# Minibinder variants against a RelE/ParE family toxin

The target is a type II toxin-antitoxin system RelE/ParE family toxin from Alcaligenaceae.

Target sequence: MLAVVWTDEALLDVQRLILFQLAHNGAEAVQDTAMGLFNFADGLPFNPRIWRQLKQFDGDVRRGLWSRYEIRYEIDDDTDELRVLRVFAQRENRST

Starting binder: MSEEEEKRREKLRVIVSVLAPMAESLVNSYSKKLSPEKAELLKQELQEVVADLEDLVENPKEPNPEHIEELFKKFNDFYDFARKLLRESR

In silico complex, binder last:
């Protein structure tokens, strides 16, 4: 089963989200967000290709959705890794 | 302790309450892919980083620095160690 590996940039994304939640929502929101993101990522290796591939990137890069967050990850069968590349908070979708 | 210092400590406590379980969860996941010796080494390192994180909250070593950055640095250094150990095991 693929090992889940968070990149430095993905860890910084999570740190930014923790700080945002701490400033605006409180301790429970911080805990739910951070643990939810890590739990979601830890679950991806059970069905790593269930989410749509992003064809604009080299390699098998996909976009998963959990709660209000988008998780961009790459499947690398050569290294047996599922790499979490980025985490984005979904903005309120004013264009849709 | 002043009200401002207590508010600062509360923020640090919330961050540690997230970082420590995250580190534990990562160790549990990686230990399944490591040899018993490397899994034990990673668990020992986890105990040390959790102690460091808790110490930064209760006994800050420098007057009024932004300890949030130190918490994340401790966590990131631990994660770097964990990733290196995993990749050496392949």
């Amino acid at each position: 089963m693929l090992a889940v590996v968070w990149t430095d940039e993905a860890l910084l994304d999570v740190q930014r989200l923790i700080l945002f939640q701490l400033a605006h929502n409180g301790a429970e929101a911080v805990q739910d967000t951070a643990m939810g993101l890590f739990n979601f990522a830890d679950g991806l290796p059970f069905n790593p290709r269930i989410w749509r591939q992003l064809k604009q990137f080299d390699g098998d890069v996909r976009r998963g959705l959990w709660s209000r967050y988008e998780i961009r990850y790459e499947i690398d069968d050569d290294t047996d890794e599922l790499r979490v590349l980025r985490v984005f908070a979904q903005r309120e979708n004013r264009s849709t | 302790m002043s009200e401002e210092e207590e508010k600062r400590r509360e923020k640090l406590r919330v961050i540690v309450s997230v970082l420590a379980p995250m580190a534990e969860s990562l160790v549990n996941s990686y230990s399944k892919k490591l040899s018993p010796e490397k899994a034990e080494l990673l668990k020992q390192e986890l105990q040390e980083v959790v102690a460091d994180l808790e110490d930064l909250v209760e006994n800050p070593k420098e007057p009024n620095p932004e300890h949030i950055e130190e918490l994340f640095k401790k966590f990131n250094d631990f994660y770097d160690f964990a990733r290196k150990l995993l990749r050496e095991s392949r």

All structures here are predicted, and every binding outcome is computed from them rather than measured.

## 1. V14→T + F72→H

V14→T + F72→H scores far below the starting binder, the first template. In the template, V14 on helix 1 rests against target L22, A27 and V30, while F72 on helix 3 covers target Q15, I18 and L19. The variant cannot be placed reliably, perhaps because both substitutions bring polar groups onto a largely hydrophobic surface.

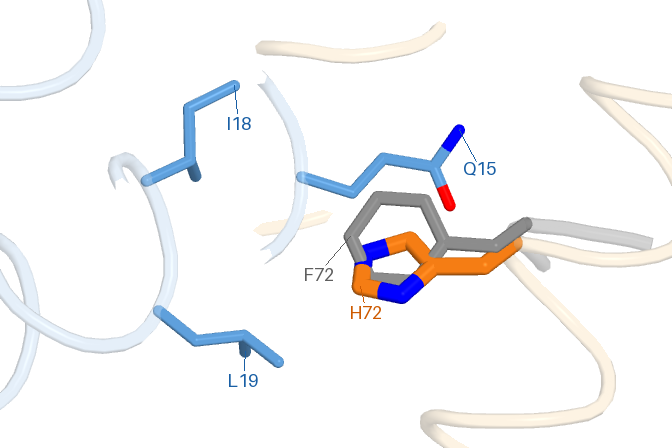
F72→H beside target Q15, I18 and L19, with the old side chain gray, the new one orange and target residues blue. Throughout, dashed lines are the polar contacts of just the one model drawn; a bond that most other predictions lack is treated as absent in the text.

## 2. S17→L + R87→K

With S17→L + R87→K, predicted affinity falls sharply. Leucine cannot make the hydrogen bond from S17 to target Q31 and only grazes that residue. The shorter lysine loses the salt bridge from R87 to target E81, which binder R90 takes over. Either substitution could be responsible.

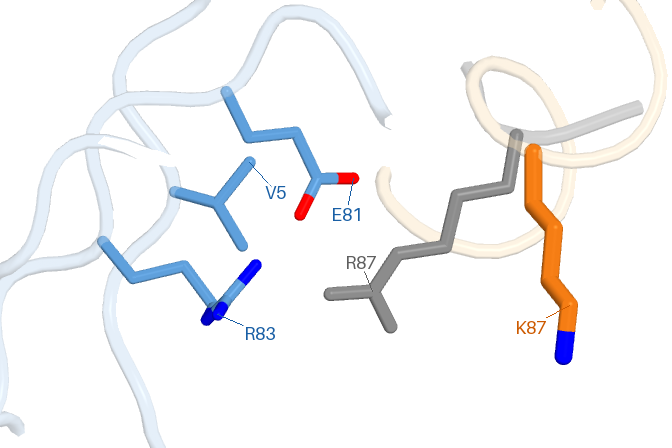
R87→K with target V5, E81 and R83.

## 3. Y30→R + R87→Q

Y30→R + R87→Q is predicted to destabilize the complex severely. Template Y30 hydrogen-bonds to the backbone of target V4, a strand residue, and R87 pairs with target E81. The variant gives up an aromatic ring at one site and a charge at the other, and no dependable binding mode emerges.

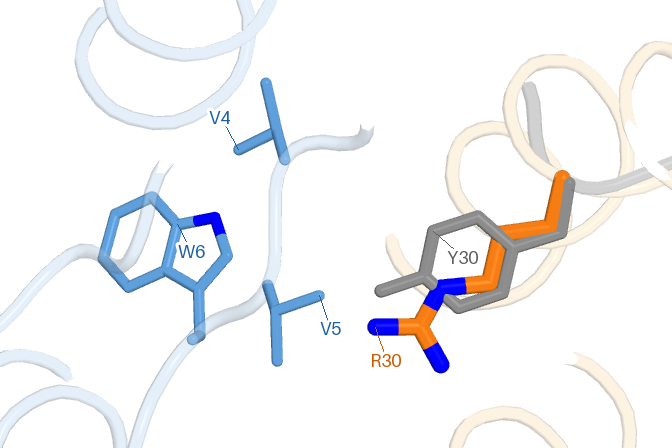
Y30→R, overlaid on the template's pose, near target V4, V5 and W6.

## 4. V18→A + F72→L

The modelled interface deteriorates greatly with V18→A + F72→L. Template V18 sits against target V30, Q31 and A34, and F72 against target Q15, I18 and L19. Both replacements are hydrophobic but smaller, so they may underfill these sites, although the variant's placement is too uncertain to tell.

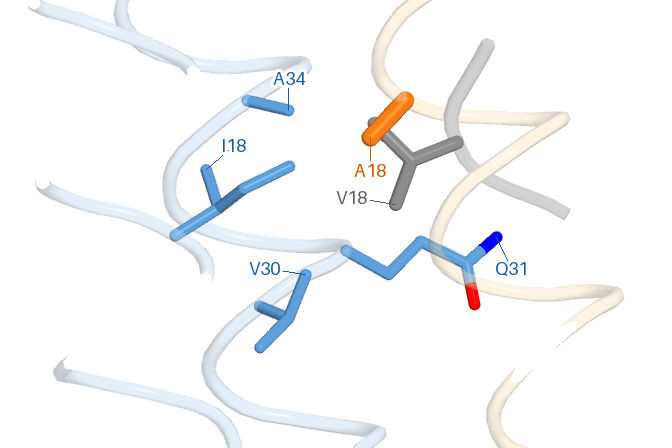
V18→A among target I18, V30, Q31 and A34.

## 5. K33→L + R87→T

K33→L + R87→T scores about level with the template and is not kept. L33 still lies against target A3 but loses lysine's hydrogen bond to the backbone of target M1, and T87 gives up the bridge to target E81. New contacts may compensate: binder S29 hydrogen-bonds to target D42, and binder R90 engages both the backbone and the carboxylate of target D80.

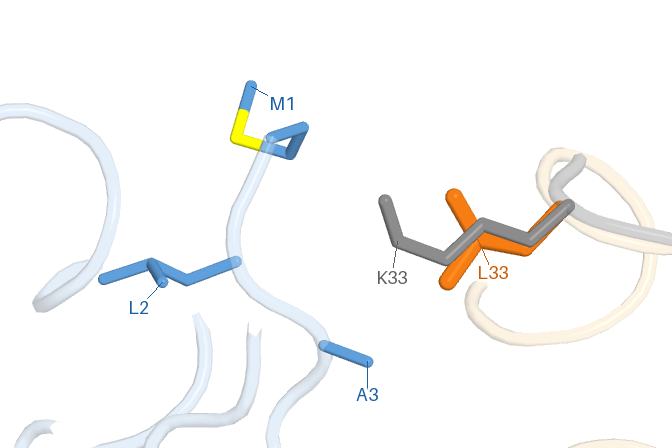
K33→L next to target M1, L2 and A3.

## 6. V18→W + R87→A

V18→W + R87→A comes out far behind in the prediction, with no trustworthy docking. Tryptophan may be too bulky for the space valine fills against target V30, Q31 and A34. Alanine cannot bridge to target E81, but variant 5 tolerates that loss, making crowding the likelier cause.

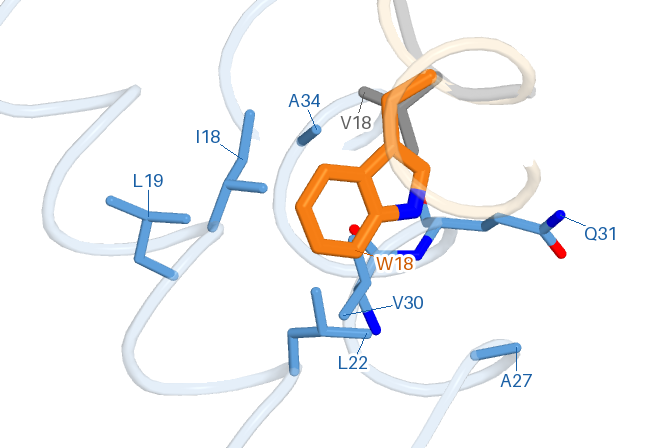
V18→W, superimposed on the template's pose, amid target residues including I18, V30, Q31 and A34.

## 7. P21→I + K33→L + I68→L

The modelled interface improves with P21→I + K33→L + I68→L, and this variant becomes the template. I21 keeps proline's contact with target M35 and adds target Q31. L68 settles against target L19, which isoleucine only brushes, while L33 again keeps target A3 and loses the bond to target M1.

Packing shifts elsewhere too. Binder V18 exchanges target A34 for I18, binder M22 reaches target V14, and binder S25 meets target F38. Binder V14 and F72 lose target V30 and I18, respectively. Replacing proline restores a backbone NH and may regularize helix 1, but no substitution is tested alone.

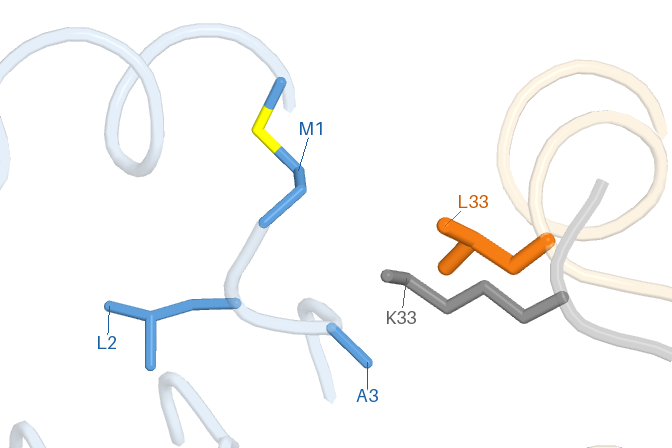
K33→L alongside target M1, L2 and A3.

## 8. F75→M + R87→Q + R90→K

Predicted affinity falls steeply for F75→M + R87→Q + R90→K. In the template, F75 touches target L11 and R87 pairs with target E81. Binder R90 lies on target A3, hydrogen-bonds to the backbones of target M1 and D80, and forms a salt bridge with the latter. Lysine may be unable to reproduce that network, but the variant has no reliable pose to inspect.

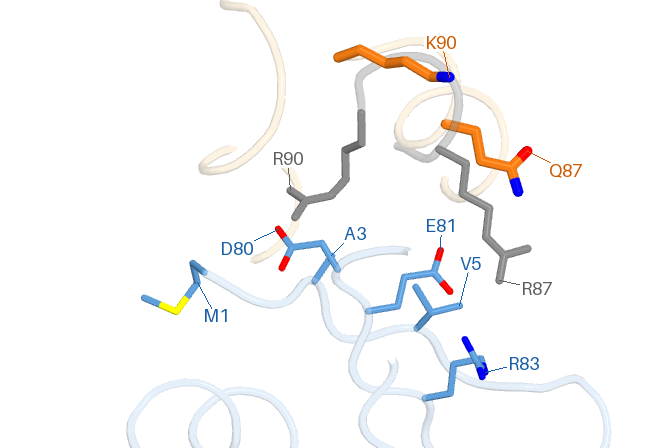
R90→K and R87→Q, laid over the template's pose, with target M1, A3, D80 and E81.

## 9. E69→Q + R87→N

E69→Q + R87→N scores far below the template. Binder E69 has no persistent contact with the target, whereas R87 bridges to target E81. With neutral amides at both positions, the model finds no convincing arrangement. Since variant 5 tolerates losing the bridge, the contacts do not explain so large a drop.

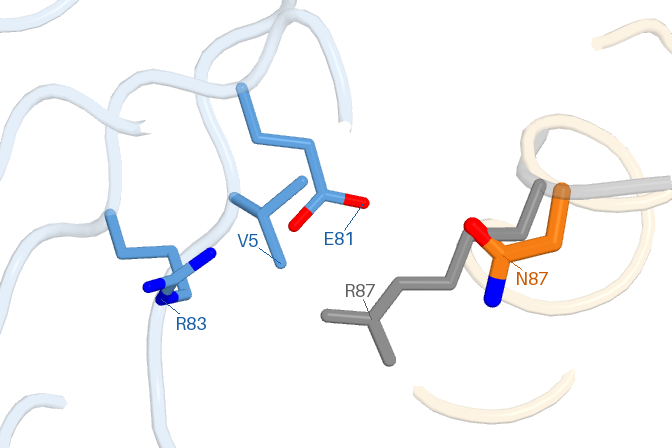
R87→N, overlaid on the template's pose, near target V5, E81 and R83.

## 10. L41→K + E66→I + Y79→F

Under L41→K + E66→I + Y79→F, the modelled interface deteriorates badly. Binder positions 41 and 66 make no steady target contact before or after. Template Y79 lies against target W6 and L11 and hydrogen-bonds to the W6 backbone. Lacking the hydroxyl, F79 loses that bond and rests on target T7, D8 and L11.

Binder R83 also lets go of target V5 and the W6 backbone, while binder Y30 moves its hydrogen bond from target V4 to W6. Disrupted bonding along this strand is a plausible cause, though the other substitutions might affect the binder's fold.

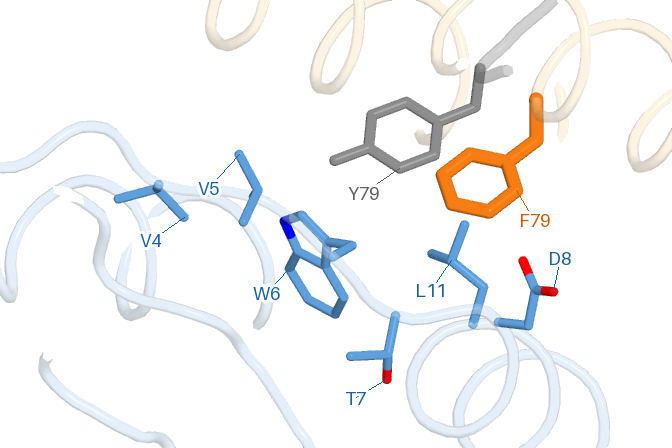
Y79→F beside target W6, T7, D8 and L11.

## 11. L26→W + Y30→V

L26→W + Y30→V is predicted to destabilize the complex greatly, leaving its geometry unresolved. Template L26 contacts target F38, where tryptophan may not fit. Valine has neither the reach nor the hydroxyl that lets Y30 bond to the backbone of target V4.

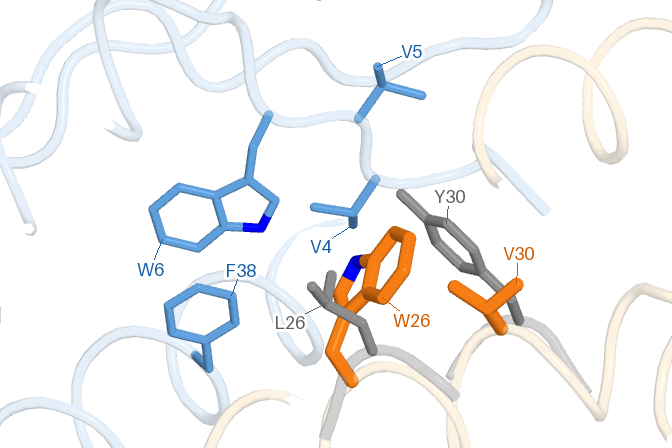
L26→W and Y30→V, superimposed on the template's pose, with target V4, V5, W6 and F38.

## 12. M22→L + S29→H

The prediction puts M22→L + S29→H far behind the template. There, flexible M22 touches target V14 and F38, and small S29 hydrogen-bonds to target D42. Branched leucine or bulky histidine may fit poorly, but the variant's position is too doubtful to assign contacts.

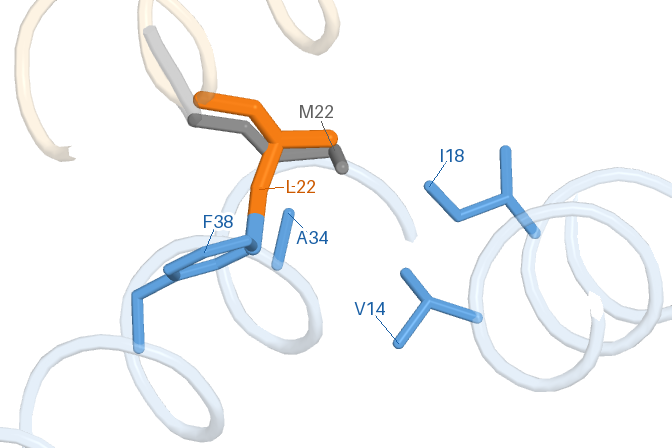
M22→L among target V14, I18, A34 and F38.

## 13. R83→K + R87→V + R90→Q

With R83→K + R87→V + R90→Q, predicted affinity falls a long way and no credible pose remains. Binder R83 in the template lies along target V5, bonds to the backbone of target W6 and pairs with target D8. Binder R87 and R90 pair with target E81 and D80. Replacing these arginines together probably removes too much charge and hydrogen bonding opposite an acidic region.

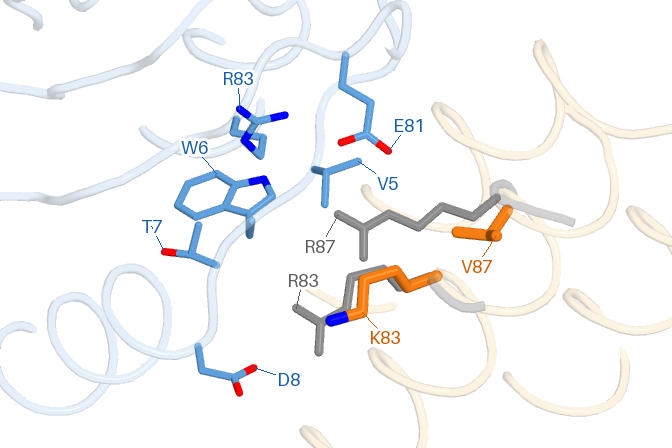
R83→K and R87→V, laid over the template's pose, facing target V5, W6, D8 and E81.

## 14. V18→T + I21→Q

V18→T + I21→Q scores above the template, and both substitutions are carried forward. T18 keeps target V30 but gives up target I18 and Q31, while Q21 keeps target M35 and loses target Q31. Binder V14 regains target V30, binder M22 moves from target V14 to A34, and binder S25 leaves target F38.

Threonine preserves valine's size and branching, unlike the alanine and tryptophan tried earlier, which may be why it fits. The contacts alone do not explain the gain.

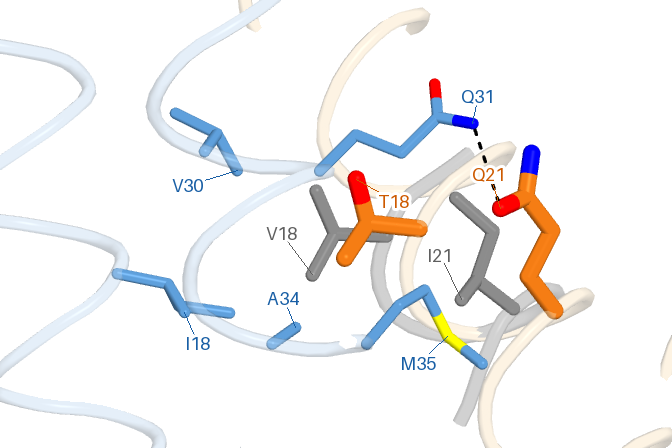
V18→T and I21→Q with target I18, V30, Q31, A34 and M35.

## 15. F72→D + R90→M

F72→D + R90→M comes out far behind in the prediction and cannot be docked with confidence. Aspartate replaces the ring covering target Q15 and L19 with a charge that is probably costly to bury. Methionine cannot supply the polar contacts that arginine's side chain offers around target M1 and D80.

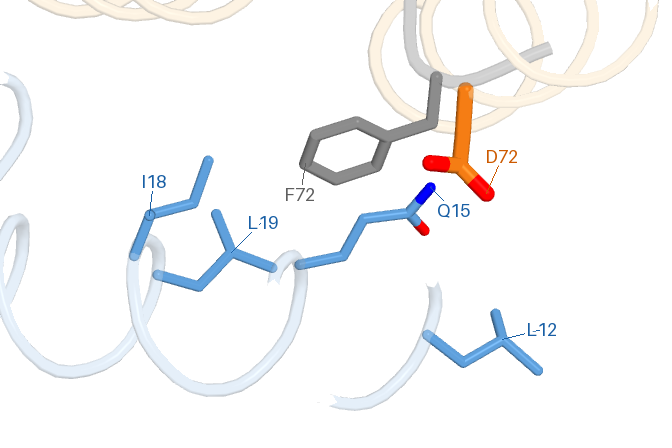
F72→D, overlaid on the template's pose, against target L12, Q15, I18 and L19.

## 16. V14→T + I15→L + L86→Y

Predicted affinity falls with V14→T + I15→L + L86→Y. T14 retains valine's contacts with target L22, A27 and V30, and Y86, like leucine, touches target A3. Position 15 shifts from target L22 to I18, and binder R90 abandons target D80 for E81. A hydroxyl in a nonpolar patch, or either rearrangement, could account for the decline.

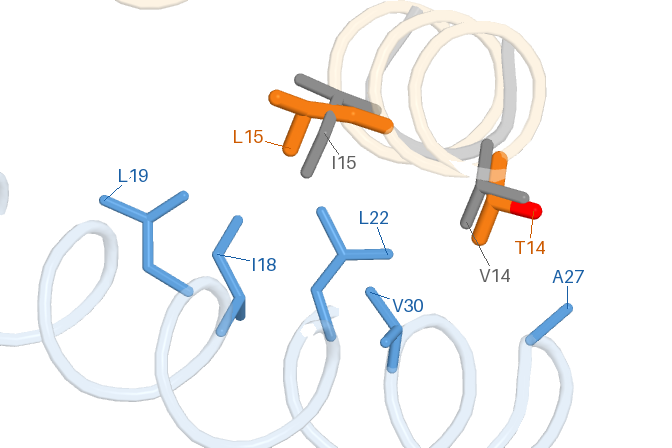
V14→T and I15→L near target I18, L22, A27 and V30.

## 17. R8→E + V14→T + I15→L

The modelled interface deteriorates sharply with R8→E + V14→T + I15→L. T14 holds only target A27, and L15 merely skims target I18, L22 and V30, whereas I15 rests on target L22. Binder Y30 loses its bond to target V4, and the bond to target D42 passes from binder S29 to S25.

Binder position 8 has no lasting target contact either way, so any effect of its charge reversal is presumably indirect. Variant 16 also carries L86→Y, so the larger drop here cannot be assigned to R8→E alone.

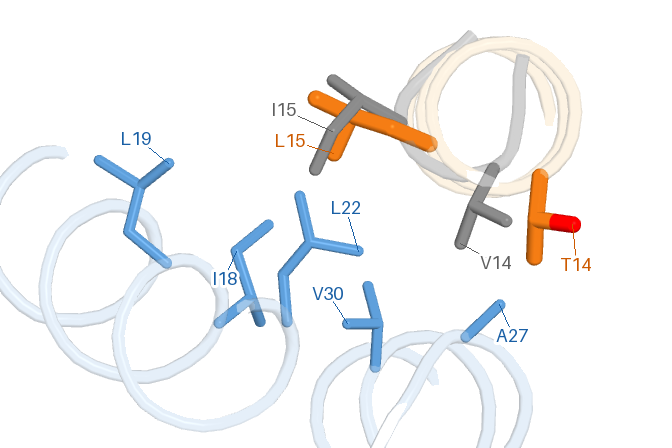
V14→T and I15→L with target I18, L19, L22, A27 and V30.

## Final design and what the target favors

Variant 14 is the best overall and scores above the starting binder, from which it differs by V18→T + P21→Q + K33→L + I68→L. Its interface is predicted with confidence.

Final binder: MSEEEEKRREKLRVIVSTLAQMAESLVNSYSKLLSPEKAELLKQELQEVVADLEDLVENPKEPNPEHLEELFKKFNDFYDFARKLLRESR

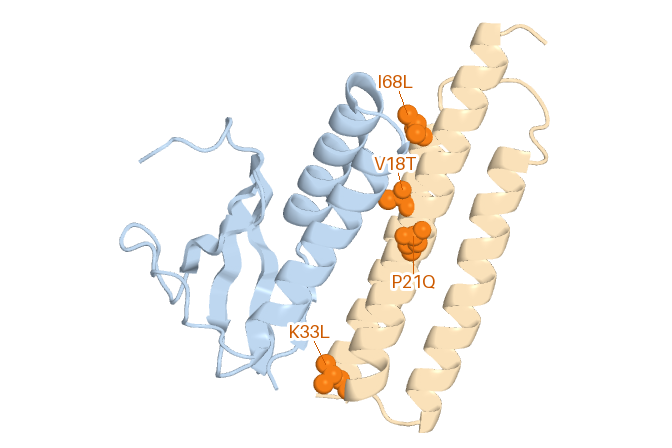
The whole final complex, with the target pale blue, the binder pale orange and side chains that differ from the start as orange spheres.

Along the target's helices, the predictions favor hydrophobic cover: binder V14 and I15 on target L22, binder L68 and F72 on target L19, binder F75 on target L11, and binder M22 and L26 on target F38. Position 18 appears to suit a compact, branched side chain such as threonine or valine, and position 21 accepts glutamine against target M35. Binder S29 and N76 add hydrogen bonds to target D42 and Q15.

Along the target's first strand, the favored designs keep tyrosines at binder positions 30 and 79, bonded to the backbones of target V4 and W6, with leucines at 33 and 86 on target A3. Binder arginines 83, 87 and 90 meet target D8, E81 and D80, although the bridge from position 87 is dispensable in one setting.

The predictions disfavor variants that put polar residues at binder position 14 or 72, greatly shrink or enlarge position 18, or remove the backbone-binding tyrosines and arginines. Because substitutions always come in groups, each single-position preference remains an inference.